The target is a carrier domain-containing protein from Oscillospiraceae; the sequence used may be just one domain of it. Its site is a largely hydrophobic helical face bordered by loops, and the binder is a 125-residue nanobody.

Target sequence: MIFKINYEKVIINTLKEIASDKNINKDTIILKDIYIDSMGWLQFLIKLEKKLKCTFEPDFLAKGKYETVEDLINGIKNYVNSK

Starting nanobody: QVQLVESGGGSVQAGGSLRLSCAASGRSISNYLMAWFRQAPGKERENVAVISDKDGSTYYAESVKGRFTISRDNAKNTVYLQMNSLKPEDTAVYYCAAFRFRYGLGSGLGIDSYWGQGTQVTVSS

Modelled complex:
């Protein structure tokens, strides 16, 4: 049995946990509306690896620029599905 | 580009200590968030410790808190992991990693990451 991952839900819930912000959604502007420092962003990635059961390779988001939460969701989804 | 090379791994009896080093080259690590990860056979890779680029604040996984200490020496471009009171459960390949989070007005979030090849730590009962 294969479960379809709801990337939007998983990623948004993880952002809400790290930022302690219930109002985050796919249209949220990351650097304008989310207050997470570098340590918080690393914890986001670590938490996400556990939730998605995957390991992020060195080139994963290396050259990406993500303005909205939707951009981040799509980037992560495409990475995981390309493996 | 940043190249990371770990050293200091080996075999030790339970209760012993090891000090891992991560020598960086290519660029200064002063602006990078530095971290240690580990992966035991058949398990997912896990974060062990992190040290901030901004103020030197640290984070430790609960399983190593009080036993492991991460530190950095920016002049030597090197990061360390002091591992005390080692347990068989600490047996793993240990990886050093560097992260730079790019922020800018209108640029969005960008993430650069670099990883070493790892060093084996084996703790015998």
């Amino acid at each position: 049995m294969i479960f379809k991952i709801n990337y939007e839900k998983v990623i948004i819930n993880t952002l809400k946990e790290i930022a302690s912000d219930k109002n985050i959604n796919k249209d949220t502007i990351i650097l304008k509306d989310i207050y997470i420092d570098s340590m918080g962003w690393l914890q986001f990635l670590i938490k996400l690896e556990k939730k998605l059961k995957c390991t992020f390779e060195p080139d994963f988001l290396a050259k990406g620029k993500y303005e909205t939460v939707e951009d981040l969701i799509n980037g992560i989804k495409n990475y995981v599905n390309s493996k | 580009q940043v190249q990371l090379v770990e050293s200091g791994g080996g075999s030790v009896q339970a209760g012993g200590s090891l000090r891992l080093s991560c020598a960086a080259s290519g660029r200064s690590i002063s602006n990078y968030l530095m971290a240690w990860f580990r992966q035991a056979p058949g398990k997912e890779r896990e974060n062990v410790a992190v040290i901030s680029d901004k103020d030197g604040s640290t984070y430790y996984a609960e399983s190593v808190k009080g036993r492991f200490t991460i530190s950095r020496d920016n002049a030597k471009n090197t990061v360390y992991l002091q591992m005390n009171s080692l347990k068989p459960e600490d047996t793993a390949v240990y990886y050093c990693a560097a992260f730079r989070f790019r922020y800018g007005l209108g640029s969005g979030l960008g993430i650069d990451s670099y990883w070493g090849q790892g060093t084996q730590v084996t703790v015998s009962s």

Numbering runs sequentially along each chain, not by an antibody scheme. Every structure and change in binding described here is computed, and none is measured.

At the start, the nanobody's L33, V50, Y59, F99 and F101 cover the target's helical stretch from S38 to Q43. Framework F37 and N47 meet target I46, and R45 forms a salt bridge with target E49. The rest of CDR3 reaches target L31, W41, L45 and the loop from P58 to Y66. Each variant is made from the incumbent, the best design so far, and judged against it.

## Variant 1

Changing F to W at position 101, G to P at 108 and S to D at 113 is predicted to be damaging. Originally, F101 lies against target S38, W41 and L42, and S113 hydrogen-bonds to the backbone of target P58. The model cannot place the variant reliably, so new contacts are unknown. A bulkier ring or a proline-stiffened loop could be responsible.

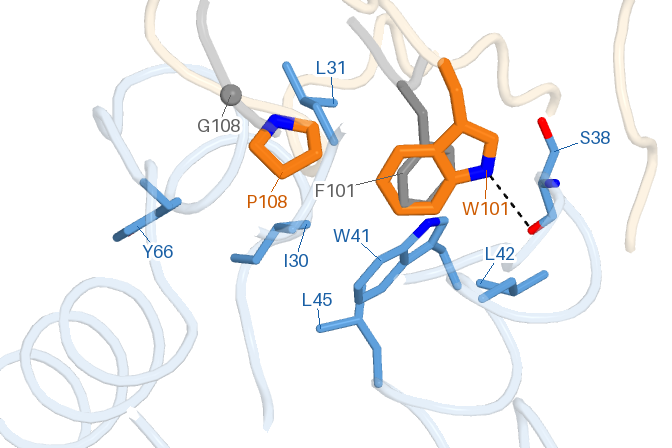
F to W at 101 and G to P at 108 near target L31, W41, L42 and Y66, with old side chains gray, new ones orange and target residues blue. Only one of the repeated predictions is pictured each time, with dashes for its possible hydrogen bonds; the description keeps to bonds found in a majority of the models.

## Variant 2

Y to F at position 103 with D to R at 112 is predicted to be tolerated, with no real gain, so the incumbent stays. F103 keeps the ring contact with target L31 and W41 but lacks the hydroxyl that bonded to S38, suggesting that this bond is dispensable. Position 112 goes from grazing target A62 to making no lasting contact.

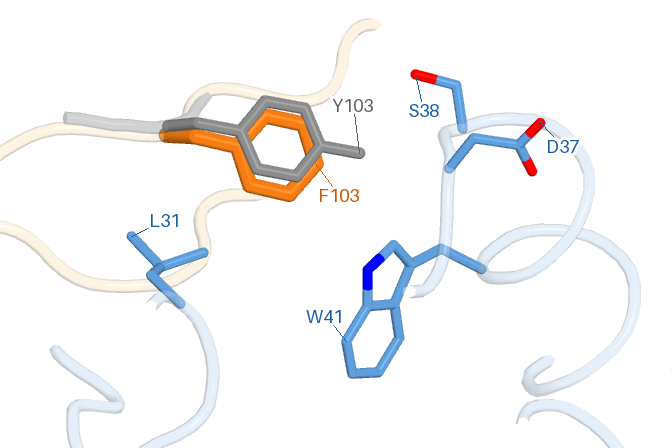
Y to F at 103 beside target L31, S38 and W41.

## Variant 3

With I to V at position 111 and S to D at 113, the nanobody is about as likely to bind, by the model, and neither substitution is kept. The shorter V111 holds target L61 but loses L45 and the backbone bond to A62. D113 rests against target P58 instead of hydrogen-bonding to it, and the binder's W115 leaves that proline. These losses do not register in the outcome.

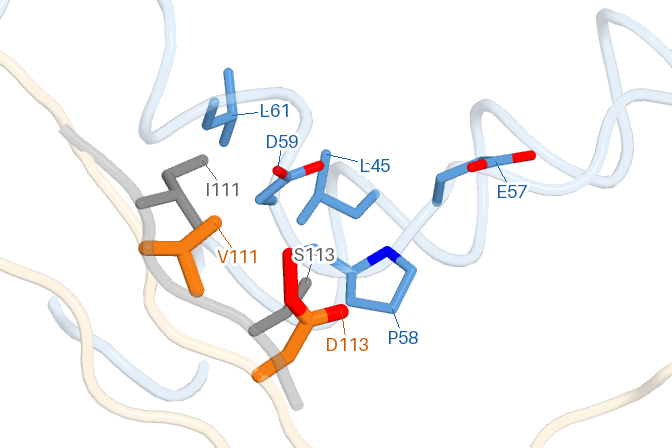
I to V at 111 and S to D at 113 near target L45, P58 and L61.

## Variant 4

G to S at position 106 and I to L at 111 are together predicted to be advantageous, and this variant becomes the incumbent. S106 brushes target K65, where glycine made no stable contact. L111 keeps target L61 but gives up isoleucine's contact with L45 and backbone bond to A62. The contacts do not explain the gain.

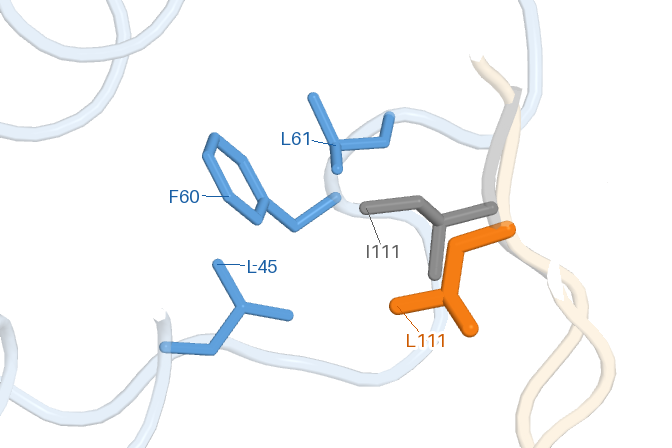
I to L at 111 among target L45, F60 and L61.

## Variant 5

This variant combines V to L at position 50, G to T at 108 and L to V at 109, and is much less likely to bind, by the model. L50 adds target I46 and T108 meets K65, but V109 loses leucine's contact with W41 and its backbone bond to Y66. The binder's F101, Y103 and L111 also shed contacts, which a new hydrogen bond from its E44 to target T55 apparently cannot offset.

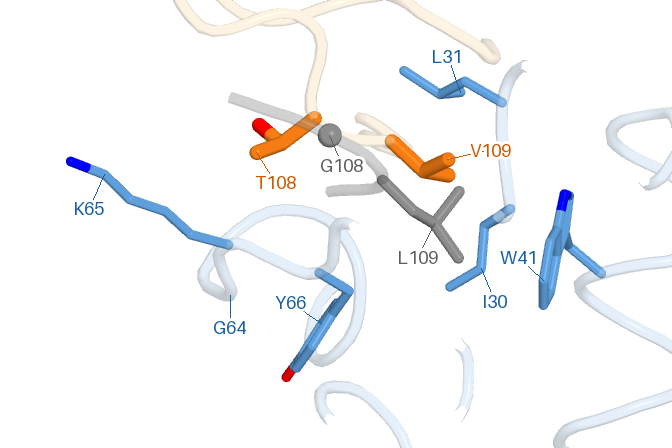
L to V at 109 and G to T at 108 near target W41, K65 and Y66.

## Variant 6

Substituting G to Y at position 108, L to T at 109 and S to Y at 113 is predicted to be severely damaging. Y108 settles against target K65 and Y66, while Y113 only skims the P58 region. T109, like valine before it, loses both target W41 and the Y66 backbone bond. Short, beta-branched residues may serve poorly here, although both variants also replace the binder's flexible G108.

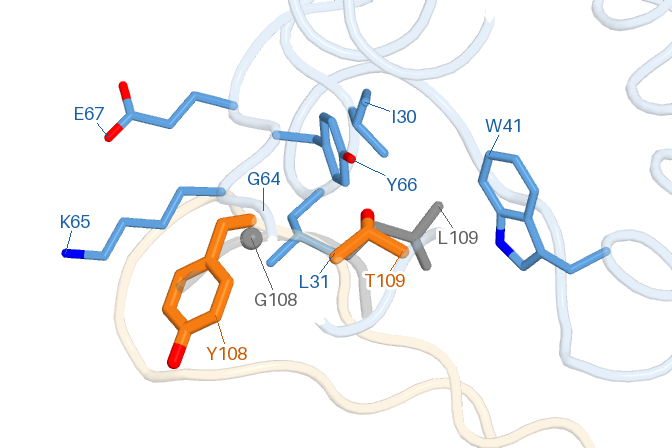
L to T at 109 and G to Y at 108 near target W41, K65 and Y66.

## Variant 7

R to Y at position 100, L to R at 105 and S to T at 107 make a variant that is much more likely to bind, by the model. All three carry forward in the new incumbent.

Where serine only skirted the target loop, T107 forms a backbone hydrogen bond with Y66. The binder's L111 gains another with target L61, although S113 loses its bond to P58. R105 comes lightly against the oppositely charged target E67, and position 100 has no persistent contact before or after. Better backbone pairing between the loops is a plausible explanation, but no single substitution can be credited.

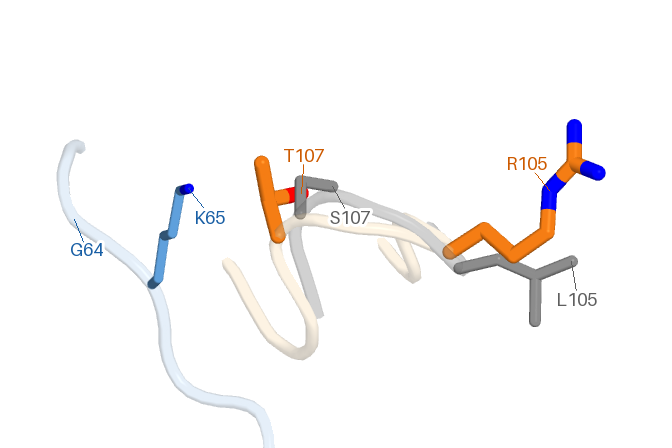
S to T at 107 and L to R at 105, with target G64 and K65.

## Variant 8

The prediction for F to Y at position 101, S to R at 106 and L to I at 111 is heavy damage. Y101 keeps target S38 and W41 but loses L42 and L45, perhaps because a hydroxyl suits those leucines poorly. I111 adds target W41 while losing the L61 backbone bond, and the binder's Y103 slips off W41. R106 stays peripheral, near target E67.

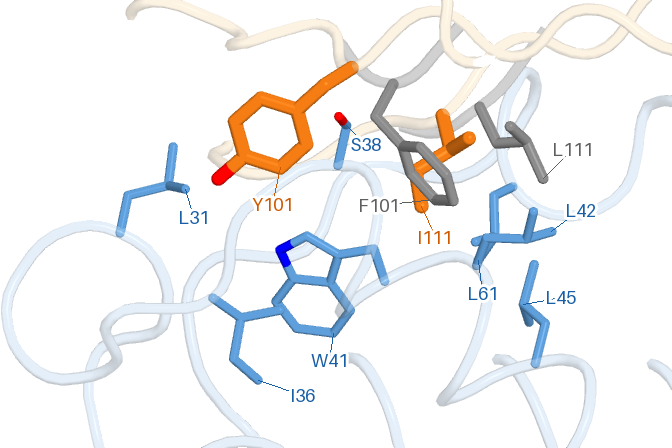
F to Y at 101 and L to I at 111 around target W41, L42, L45 and L61.

## Variant 9

Y to V at position 103, S to T at 106 and S to V at 113 leave the nanobody far less likely to bind, by the model. V103 still meets target L31 but not W41, probably for lack of reach. T106 drifts from the target, and the binder's L111 loses its backbone bond. New contacts from V113 to target P58 and from binder D53 to target S38 do not rescue the variant.

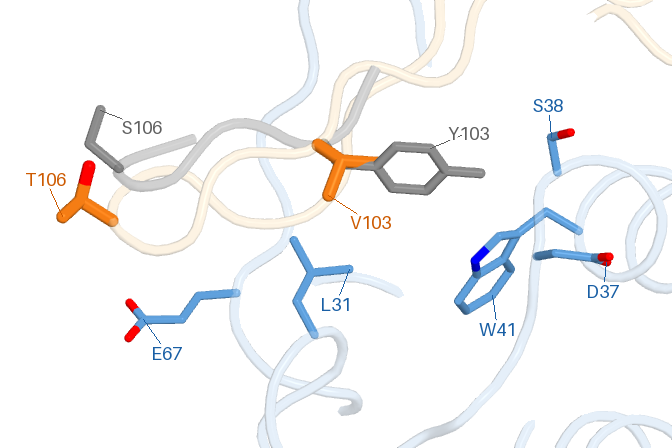
Y to V at 103 and S to T at 106, with target L31, W41 and E67.

## Variant 10

Pairing F to V at position 101 with Y to F at 103 is predicted to be highly damaging. F103 retains target L31 and W41, whereas the small V101 loses L42 and L45. The binder's R102, T107 and L109 also lose their hydrogen bonds to the target loop. Since F103 was part of a tolerated variant on an earlier incumbent, suspicion falls mainly on position 101.

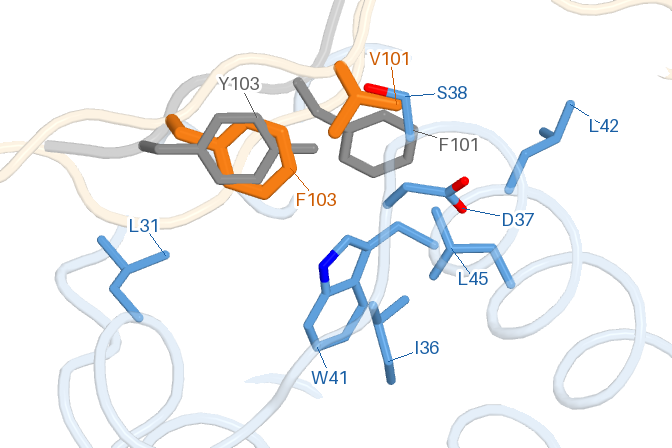
Y to F at 103 and F to V at 101 near target L31, W41, L42 and L45.

## Variant 11

Here the substitutions are T to R at position 107, L to V at 111 and S to D at 113, and binding is much less likely, by the model. R107 preserves the backbone bond with target Y66, and D113 gains a bond to the backbone of target D59. However, V111 loses its bond to target L61, and binder R102 its bond to A62. V111 and D113 were tolerated in the starting design, so either R107 or the changed loop around them may matter.

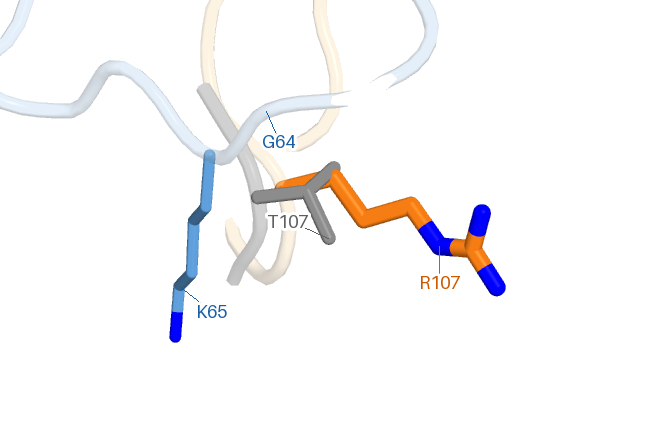
T to R at 107 beside target G64 and K65.

## Variant 12

L to V at position 111 with S to L at 113 is predicted to be strongly damaging. L113 sits more firmly on target P58 than serine does, but V111 loses both side-chain and backbone contact with L61 and merely grazes nearby residues. In this version of CDR3, the hold on target L61 seems worth more than extra contact at the rim.

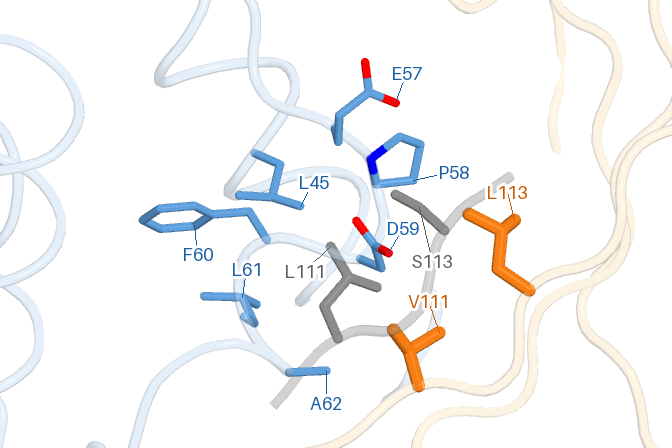
L to V at 111 and S to L at 113 near target P58, L61 and A62.

## Variant 13

After V to L at position 50 and F to N at 101, the nanobody is far less likely to bind, by the model. L50 meets target M39 and L42 as valine does. The small, polar N101 abandons target W41, L42 and L45, and the nanobody shifts on the site, with R102 and Y103 losing their partners. This fits a role for F101 as a hydrophobic anchor, though L50 is never tested alone.

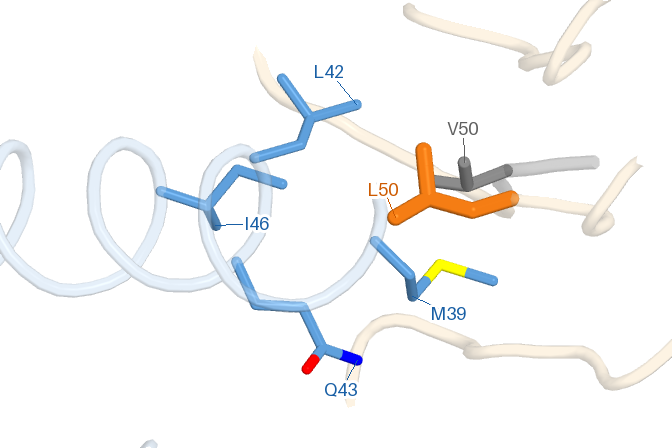
V to L at 50 near target M39, L42 and I46.

## Variant 14

G to F at position 110 and L to M at 111 are predicted to do major damage. F110 gains target A62, and M111 touches L45 as well as L61. Yet the backbone bond at 111 disappears, along with those from binder R102 to target A62 and binder T107 to target Y66. The added bulk may push the loops out of alignment.

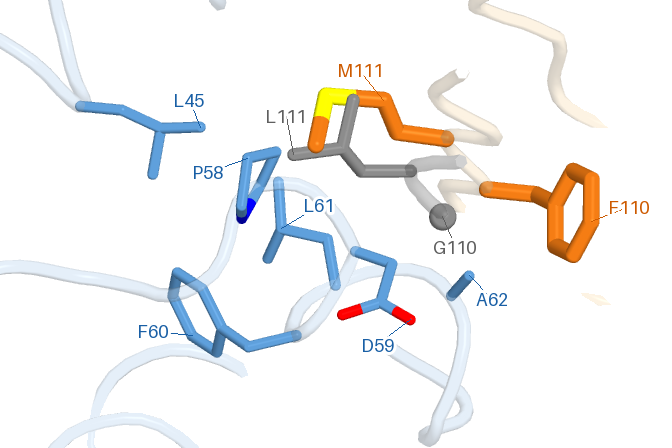
L to M at 111 and G to F at 110 near target L45, L61 and A62.

## Variant 15

A variant with V to W at position 50 and F to D at 99 is much less likely to bind, by the model. In the incumbent both positions touch target L42, and V50 also meets M39. No trustworthy arrangement emerges for the variant. Crowding by tryptophan and a charge against leucine are both plausible causes.

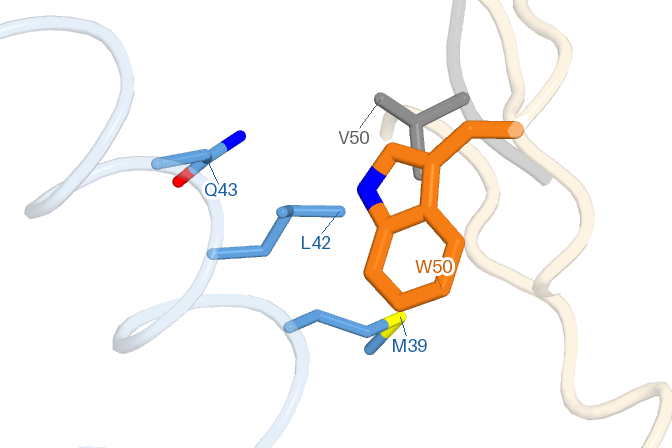
V to W at 50 beside target M39, L42 and Q43.

## Variant 16

Together, Y to H at position 59, R to F at 102 and Y to R at 103 are predicted to be very damaging. H59 maintains contact with target Q43. F102 has no side-chain donor to replace arginine's bond to the target A62 backbone, and R103 keeps L31 but loses W41. The binder's L111 also loses its backbone bond, so the harm may be spread across CDR3.

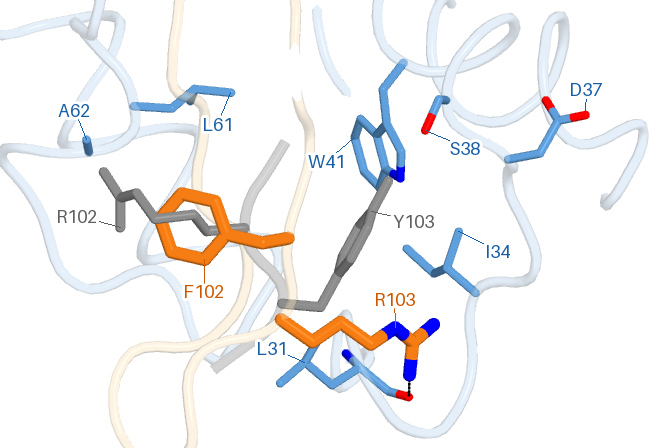
Y to R at 103 and R to F at 102 near target L31, W41 and A62.

## Variant 17

With F to V at position 99, Y to M at 103 and G to R at 108, the chance of binding falls sharply, by the model. V99 no longer reaches target L42, while M103 keeps L31 and W41 and adds D37 and S38. R108 lies along the target loop but brings its positive charge close to K65. Binder T107 and L111 both lose their backbone bonds, so broader contact may come at the cost of loop pairing.

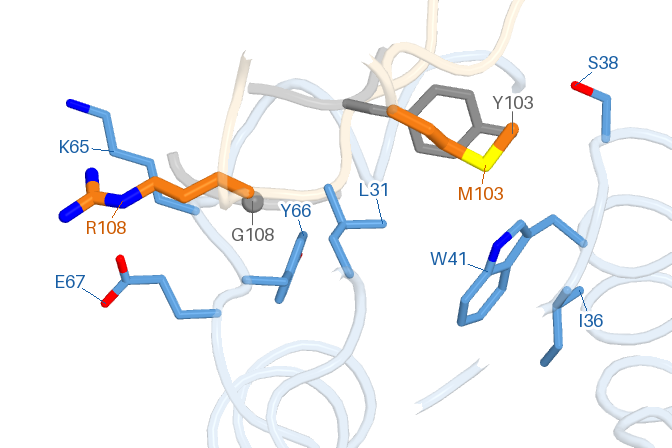
Y to M at 103 and G to R at 108 near target L31, W41, K65 and Y66.

## Variant 18

R to D at position 102 alongside T to R at 107 is predicted to be severely damaging. Aspartate cannot donate arginine's hydrogen bond to the target A62 backbone and makes no lasting contact. R107 this time loses the bond with target Y66 and only brushes Y66 and E67. Losing these ties to the same loop probably explains the decline.

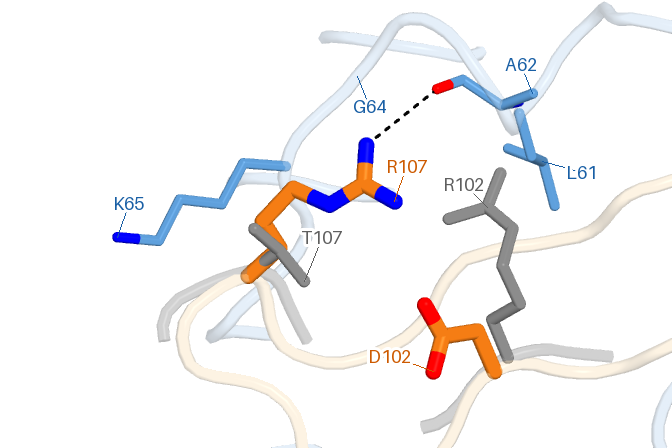
T to R at 107 and R to D at 102 near target A62, G64 and K65.

## Variant 19

S to N at position 57 and F to M at 99 make binding much less likely, by the model. N57 grazes target M39 as serine does, and M99 still meets L42. Elsewhere, binder S113 regains its bond to target P58 while L111 loses its bond to L61. These modest changes do not readily account for so large a drop.

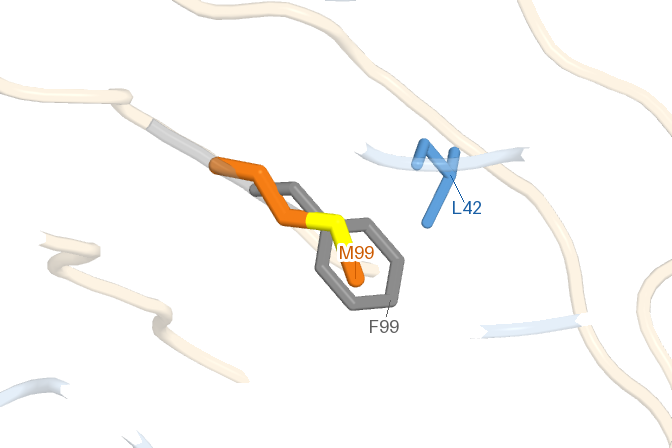
F to M at 99 beside target L42.

## What the predictions favor

The best design is variant 7, which is confidently placed and far more likely to bind than the starting nanobody, by the model. It carries R to Y at 100, L to R at 105, G to S at 106, S to T at 107 and I to L at 111.

Final nanobody: QVQLVESGGGSVQAGGSLRLSCAASGRSISNYLMAWFRQAPGKERENVAVISDKDGSTYYAESVKGRFTISRDNAKNTVYLQMNSLKPEDTAVYYCAAFYFRYGRSTGLGLDSYWGQGTQVTVSS

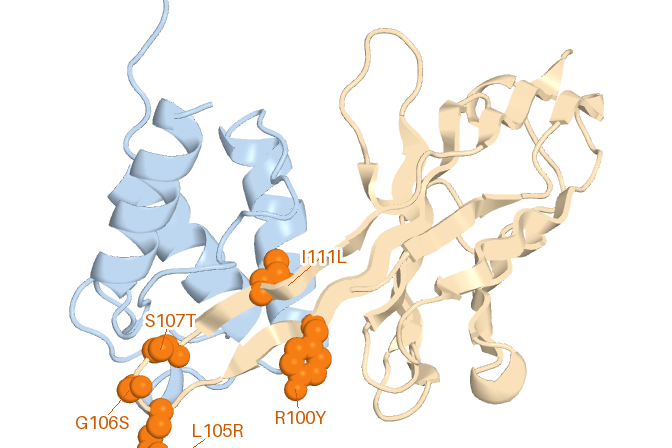
The final complex, with the target pale blue, the nanobody pale orange and side chains that differ from the start as orange spheres.

The predictions favor well-fitted hydrophobic cover for the target's helical face. On the binder, that means phenylalanine at 101 against target W41, L42 and L45, another at 99 against L42, and compact V50 against M39 and L42. Position 103 appears to want a ring spanning target L31 and W41, with the hydroxyl optional. Binder L33, F37, N47, R45 and W115 complete the interface but are never varied.

Along the target's loop, the predictions favor hydrogen bonds to the backbone: from the binder's R102 side chain to A62, from the T107 and L109 main chain to Y66, and from the L111 main chain to L61. Leucines at 109 and 111 also supply hydrophobic contact with target W41 and L61, respectively.

The substitutions to avoid are those that replace F99, F101 or R102, shorten L109, enlarge V50, or fill the glycines at 108 and 110. Each appears only in combination, so these are patterns and not isolated effects. Extra side-chain contact at the rim repeatedly fails to improve predicted binding when the hydrophobic center or the backbone pairing gives way.